A minibinder against 5-hydroxyisourate hydrolase

The starting design is a 78-residue minibinder that rests its second and third strands against strands of its target, 5-hydroxyisourate hydrolase from Pseudomonadota, while two helices add contacts alongside. All structures and outcomes here are computed, so each statement about binding is a prediction from a modeled interface, not a measurement.

Target sequence: MVTHGLAGGGTGMISLSTHALDTLSGRPMQGLQVVLERFDGESWWEMSAAATNEDGRIREWPELEVSGLTAGRYRLTFDLQAWCQQHDRPVFFPEATLTFELDSSLPHYHIPLLFAGYGFSTYRGS

Starting binder sequence: QLERFSVIPTERYVYFQDDGGNVIFFMTANRFERLLALLEKEENGGKLSRNERKKLRFYRRILPRLIRIIRRALREQQ

Computed backbone of the complex, before any changes:
Amino acid sequence: MVTHGLAGGGTGMISLSTHALDTLSGRPMQGLQVVLERFDGESWWEMSAAATNEDGRIREWPELEVSGLTAGRYRLTFDLQAWCQQHDRPVFFPEATLTFELDSSLPHYHIPLLFAGYGFSTYRGS
Amino acid sequence: QLERFSVIPTERYVYFQDDGGNVIFFMTANRFERLLALLEKEENGGKLSRNERKKLRFYRRILPRLIRIIRRALREQQ
Repeated sequence: MVTHGLAGGGTGMISLSTHALDTLSGRPMQGLQVVLERFDGESWWEMSAAATNEDGRIREWPELEVSGLTAGRYRLTFDLQAWCQQHDRPVFFPEATLTFELDSSLPHYHIPLLFAGYGFSTYRGS
Repeated sequence: QLERFSVIPTERYVYFQDDGGNVIFFMTANRFERLLALLEKEENGGKLSRNERKKLRFYRRILPRLIRIIRRALREQQ
């Protein structure tokens, strides 16, 4: 097998996924709009936005196909108000924002959201 | 190479739909506003930073029709 040498700048690219689950119904949260931002030391920059698929997942972000993510501080903001309104659920948390650090020790990070209406949780998956 | 699309603004997001009504891309309204500001700054002869030029180049690649429409509108304001 012959491996092609890519330009050296390809190493250290990081990918990011999420999975949103409604733990009250036990169903994935489809159509949940999520915004990804990066901190530059002074302010937050919107990197991309996407909606969860039928399995409640986001695996690809529109602007990341070319460069991916670099090490740094990021946050995901989940638009719970819009989703809850579409599903006739009360809105206590209009959004959930998860802030985390990425480094190049892993090529991929998974940051899910478990939503219960009056509570939510997250963890670093694999 | 010019695909037709519709721009559908809402309070929080701006959606870009193809001729069949499928959303091909969206961004927050705040990000859309910043894109317009970048284009206006460029049209008025302002200096763009390296990062700003990189972002604008990316958007020109994925949304070329939108960029041309906005630039034409900005020029007609003068």

The first round changes the binder's phenylalanine 26 to glutamate. The ring, on the third strand, lies against the target's Gln33, Ala49 and Ala50. For this substitution, predicted binding is far lower than for the reference, the best design so far, and no reliable pose emerges. A charge is probably costly against the two alanines. The starting design remains the reference.

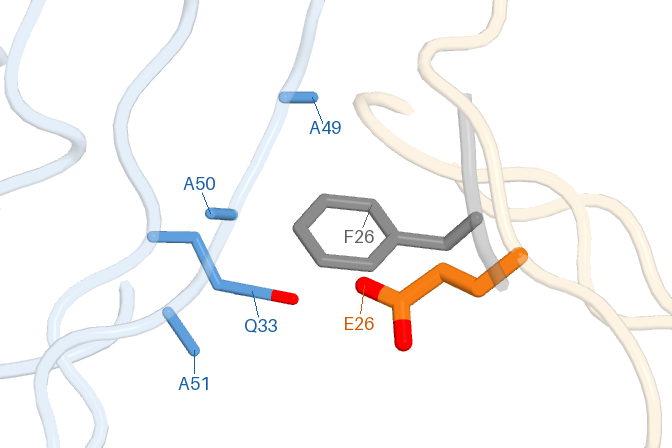
Phenylalanine 26 to glutamate, overlaid on the earlier pose, with the old side chain gray, the new one orange and target Gln33, Ala49, Ala50 and Ala51 blue. In every panel, a dashed line is a polar contact in that particular model; the text goes by what most predictions agree on, which may be fewer bonds.

Round two changes leucine 74 to alanine in the third helix, where the leucine has no lasting contact with the target. This leaves the predicted hold tighter, and the variant becomes the reference. Alanine makes no lasting contact either, so the contacts do not explain the gain.

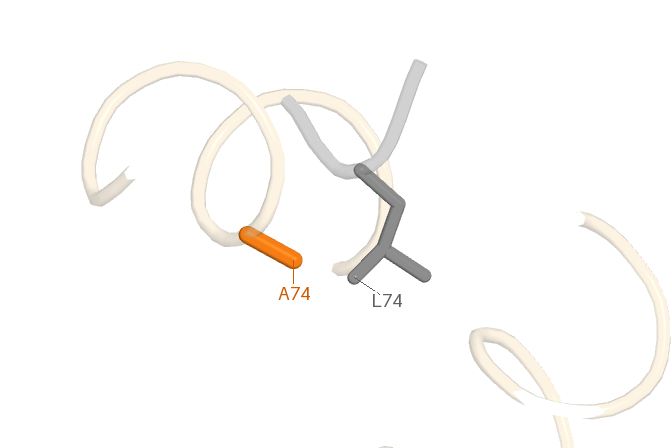
Leucine 74 to alanine, overlaid on the new pose, with no target residue near enough to draw.

Round three combines tyrosine 13 to phenylalanine, phenylalanine 26 to tryptophan and lysine 55 to methionine. The tyrosine, on the second strand, touches target Gln33 and hydrogen-bonds to Asp79; the lysine, on the second helix, leans on target Trp45. Here predicted binding gets much worse, with no dependable pose. The missing hydroxyl or the bulkier ring could be responsible, but neither is isolated.

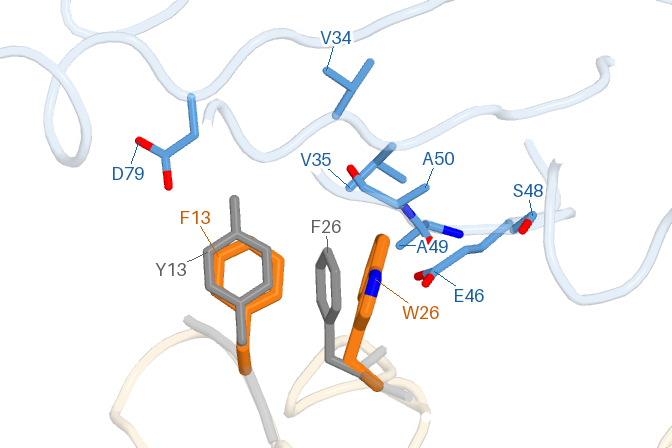
Phenylalanine 26 to tryptophan and tyrosine 13 to phenylalanine, overlaid on the earlier pose near target Val35, Ala49, Ala50 and Asp79.

Round four changes phenylalanine 26 to leucine, over the target's glutamine and alanine patch. The model estimates that this diminishes binding. Leucine keeps target Ala49 and Ala50 but misses Gln33, and the binder's Arg12 and Tyr15 also lose contacts. Hydrophobicity alone seems insufficient without the ring's reach and flat face.

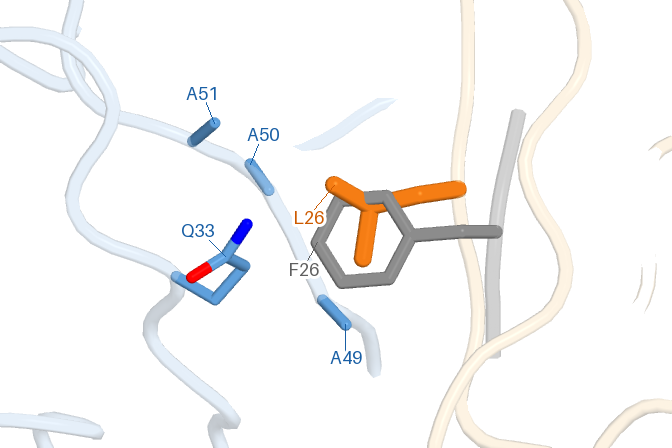
Phenylalanine 26 to leucine, with target Gln33, Ala49, Ala50 and Ala51.

Round five changes arginine 12 to glutamine, phenylalanine 26 to tyrosine and lysine 55 to alanine. The arginine, in a loop, forms salt bridges with target Asp79 and Glu95. The variant behaves in the model as a severely compromised binder that cannot be placed reliably. A hydroxyl may suit the alanine patch poorly, though the other substitutions could also contribute.

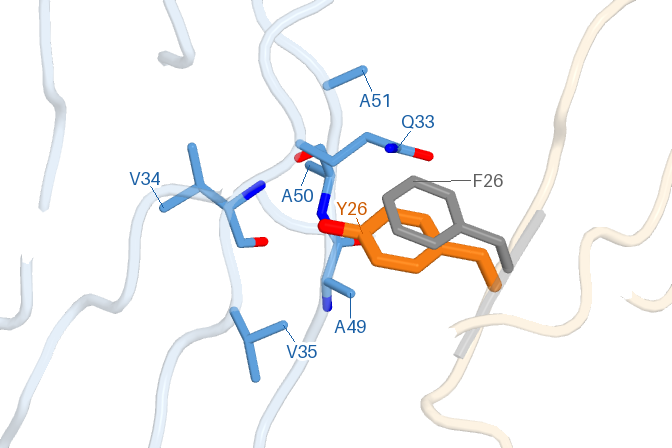
Phenylalanine 26 to tyrosine, overlaid on the earlier pose near target Gln33, Val35, Ala49 and Ala50.

Round six changes tyrosine 15 to glutamine on the second strand, where the tyrosine rests on target Gln33 and hydrogen-bonds to it. The variant is predicted to bind less strongly than the reference. Glutamine finds no regular partner, probably because it is shorter and more flexible.

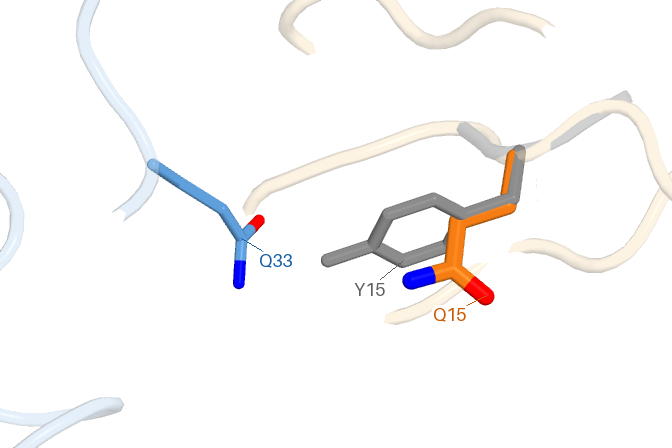
Tyrosine 15 to glutamine, with target Gln33.

Round seven joins tyrosine 15 to alanine, phenylalanine 26 to tryptophan and methionine 27 to arginine. Both original rings touch target Gln33, while the third-strand methionine only grazes Glu46. For this set, predicted binding is far lower and the pose uncertain. Disturbing both rings around Gln33 is a plausible cause.

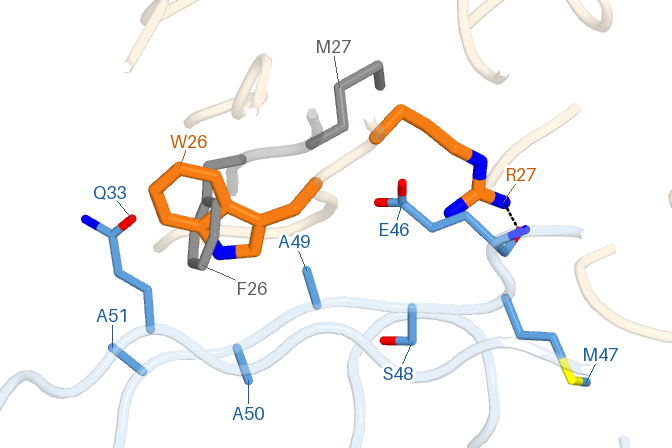
Phenylalanine 26 to tryptophan and methionine 27 to arginine, with target Gln33 and Glu46 through Ala51.

Round eight changes tyrosine 15 to phenylalanine, phenylalanine 26 to glutamate and arginine 31 to alanine. The arginine, on the first helix, pairs with target Glu46 and Glu63. Together these leave the modeled hold much looser, without a credible pose. Glutamate 26 did this alone, so little can be inferred about its companions.

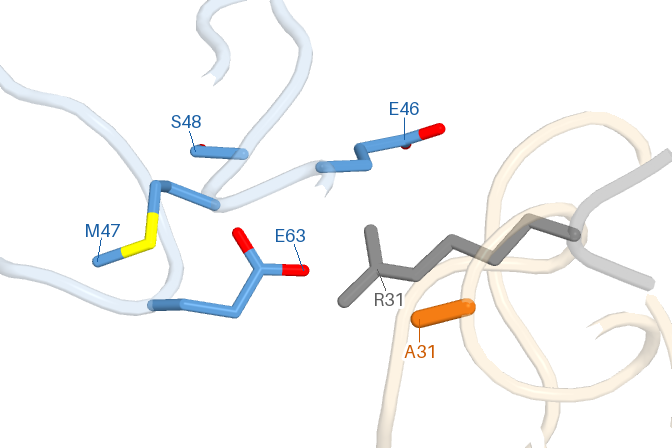
Arginine 31 to alanine, with target Glu46, Met47, Ser48 and Glu63.

Round nine changes tyrosine 13 to histidine, at the contact with target Gln33 and Asp79. Predicted binding gets much worse, and the binder's placement becomes unreliable. The smaller ring probably cannot both cover the glutamine and reach the aspartate.

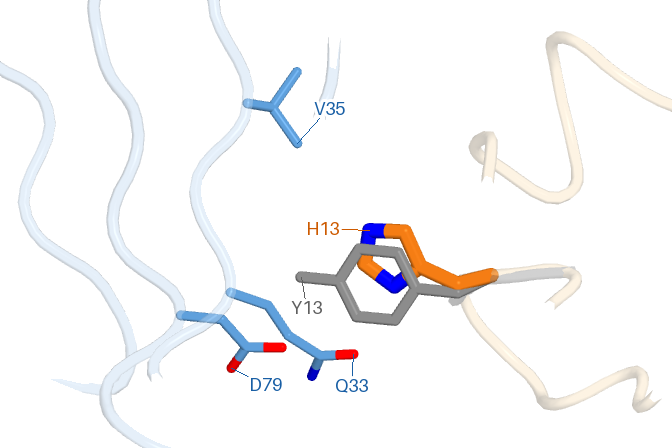
Tyrosine 13 to histidine, overlaid on the earlier pose near target Gln33, Val35 and Asp79.

Round ten changes arginine 12 to serine, in the loop facing target Asp79 and Glu95. The model estimates essentially no change in binding, and the reference stands. Serine loses both salt bridges, which suggests that they barely repay the cost of taking charges out of water.

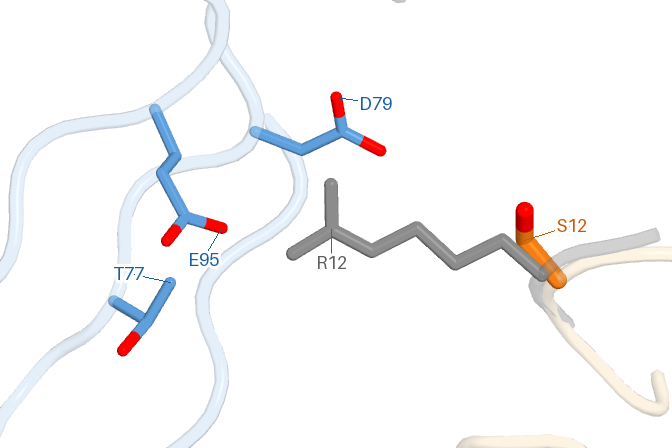
Arginine 12 to serine, with target Thr77, Asp79 and Glu95.

Round eleven changes threonine 28 to arginine on the third strand. The threonine sits against target Val35 and makes backbone and side-chain hydrogen bonds with Glu46. The variant behaves as a compromised binder in the prediction. Arginine keeps the backbone bond and pairs with target Glu37 and Glu46, but the pose shifts, bringing binder Arg28 and Arg31 near target Arg75 and breaking earlier salt bridges. Repulsion and displacement probably outweigh the new pairings.

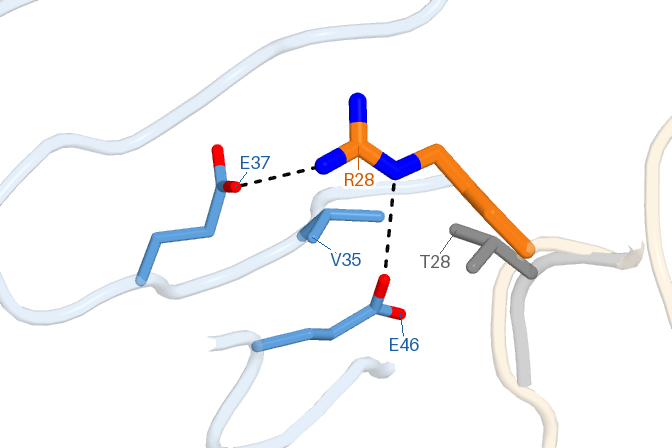
Threonine 28 to arginine, with target Val35, Glu37 and Glu46.

Round twelve changes arginine 31 to serine, lysine 55 to tyrosine and isoleucine 62 to serine. The arginine bridges target Glu46 and Glu63, the lysine touches Trp45, and the second-helix isoleucine has no regular target partner. The variant is predicted to bind far more strongly than the reference and replaces it.

Ser31 hydrogen-bonds to target Glu46, Tyr55 lies on target Trp45 and bonds to the Glu46 backbone, and Ser62 meets target Glu63. The binder's Arg34 and Leu38 also close on Trp45, while its Asn51 bonds to target Asp40. Closer seating of both helices may explain the gain, though no single substitution can be credited.

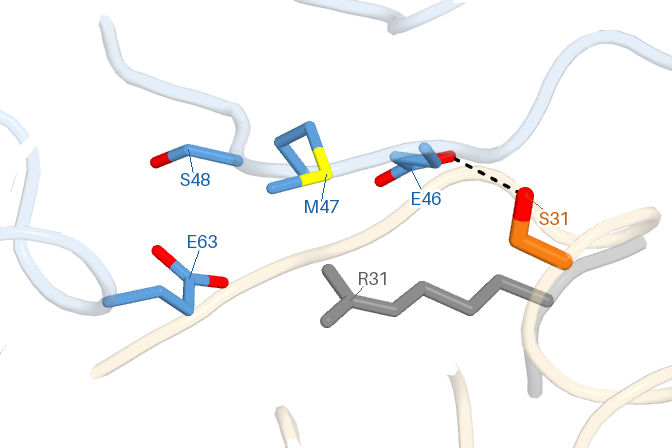
Arginine 31 to serine, with target Glu46, Met47, Ser48 and Glu63.

Round thirteen changes tyrosine 59 to lysine on the second helix, where the tyrosine bonds to the target's Glu46 backbone and touches Glu63. For this substitution, predicted binding is higher, and it is carried forward. Lysine bonds to the target's Met47 backbone and forms a salt bridge with Glu63, although binder Ser31 loses its hydrogen bond. A flexible cation seems better matched to this acidic site than a ring.

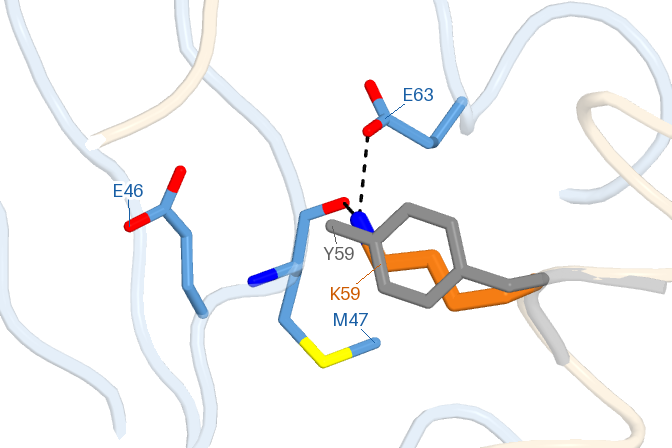
Tyrosine 59 to lysine, with target Glu46, Met47 and Glu63.

Round fourteen changes phenylalanine 26 to methionine, tyrosine 55 to phenylalanine and phenylalanine 58 to arginine. Phe58, on the second helix, covers target Met47, Glu63 and Leu64. These leave the predicted hold looser. Met26 trades the target's alanines for Val35, Phe55 lacks the tyrosine's hydrogen bond, and Arg58 gains bonds to the target backbone but leaves Leu64. Any of these losses might matter.

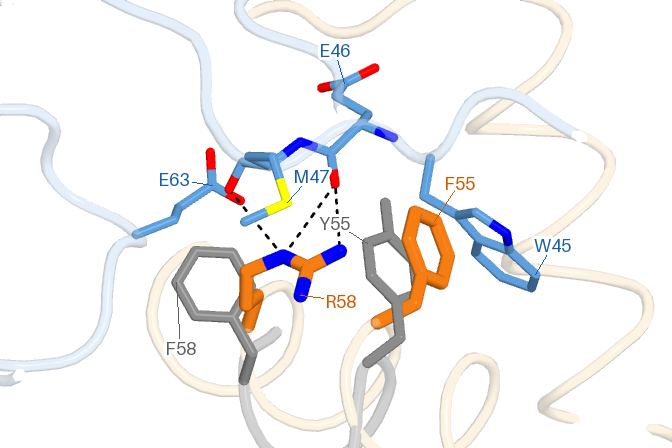
Phenylalanine 58 to arginine and tyrosine 55 to phenylalanine, overlaid on the new pose near target Trp45, Glu46, Met47 and Glu63.

Round fifteen combines phenylalanine 26 to leucine, arginine 34 to lysine and phenylalanine 58 to threonine. The first-helix arginine touches target Trp45 and bonds to the Trp44 backbone. Here predicted binding gets much worse. Leucine again misses target Gln33, lysine keeps only Trp45, and threonine falls out of contact. The helix substitutions probably compound the cost seen with leucine alone.

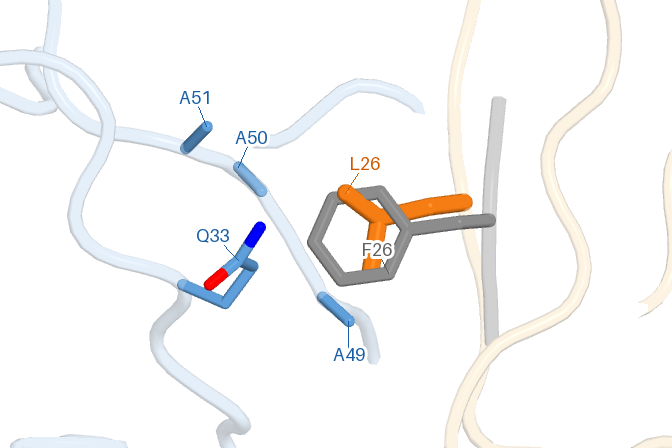
Phenylalanine 26 to leucine, with target Gln33, Ala49, Ala50 and Ala51.

Round sixteen changes tyrosine 55 to glutamine, against target Trp45 and Glu46. The model estimates about the same binding, so tyrosine stays. Glutamine preserves the Trp45 contact and the bond to the Glu46 backbone, suggesting that a ring is optional here.

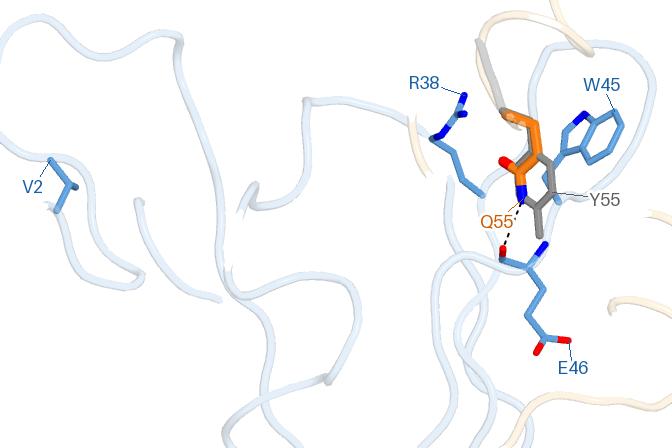
Tyrosine 55 to glutamine, with target Val2, Arg38, Trp45 and Glu46.

Round seventeen changes asparagine 51 to glutamine, where the second helix hydrogen-bonds to target Asp40. The variant is predicted to bind about as strongly as the reference, which is retained. Glutamine touches Asp40 without the hydrogen bond, so that bond appears to contribute little.

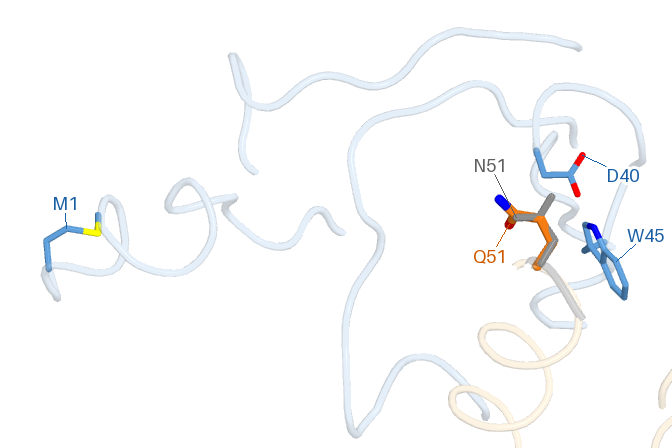
Asparagine 51 to glutamine, with target Met1, Asp40 and Trp45.

The best design comes from round thirteen. It carries Ser31, Tyr55, Lys59, Ser62 and Ala74, and is predicted to bind far better than the start.

Its sequence: QLERFSVIPTERYVYFQDDGGNVIFFMTANSFERLLALLEKEENGGKLSRNERKYLRFKRRSLPRLIRIIRRAAREQQ

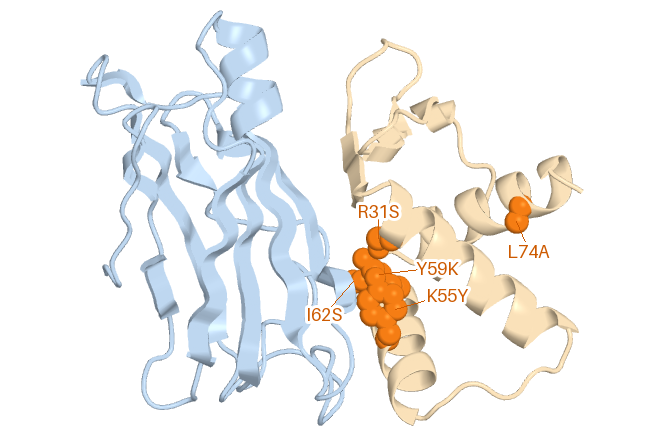
The final complex, with the target pale blue, the binder pale orange and side chains that differ from the start as orange spheres.

On the binder's strands, the predictions favor phenylalanine at 26 over target Gln33, Ala49 and Ala50, tyrosines at 13 and 15 reaching target Asp79 and Gln33, and a compact threonine at 28 beside target Val35 and Glu46. On the helices, they favor tyrosine or glutamine at 55 to touch target Trp45 and bond to the neighboring backbone, and lysine at 59 to pair with target Glu63. Serines at 31 and 62 and phenylalanine at 58 have support only from combined substitutions, while the salt bridges at 12 and the hydrogen bond at 51 look dispensable. The predictions argue against a negative charge or an aliphatic chain at 26, smaller polar replacements for the strand tyrosines, and a long cation at 28 near the target's Arg75.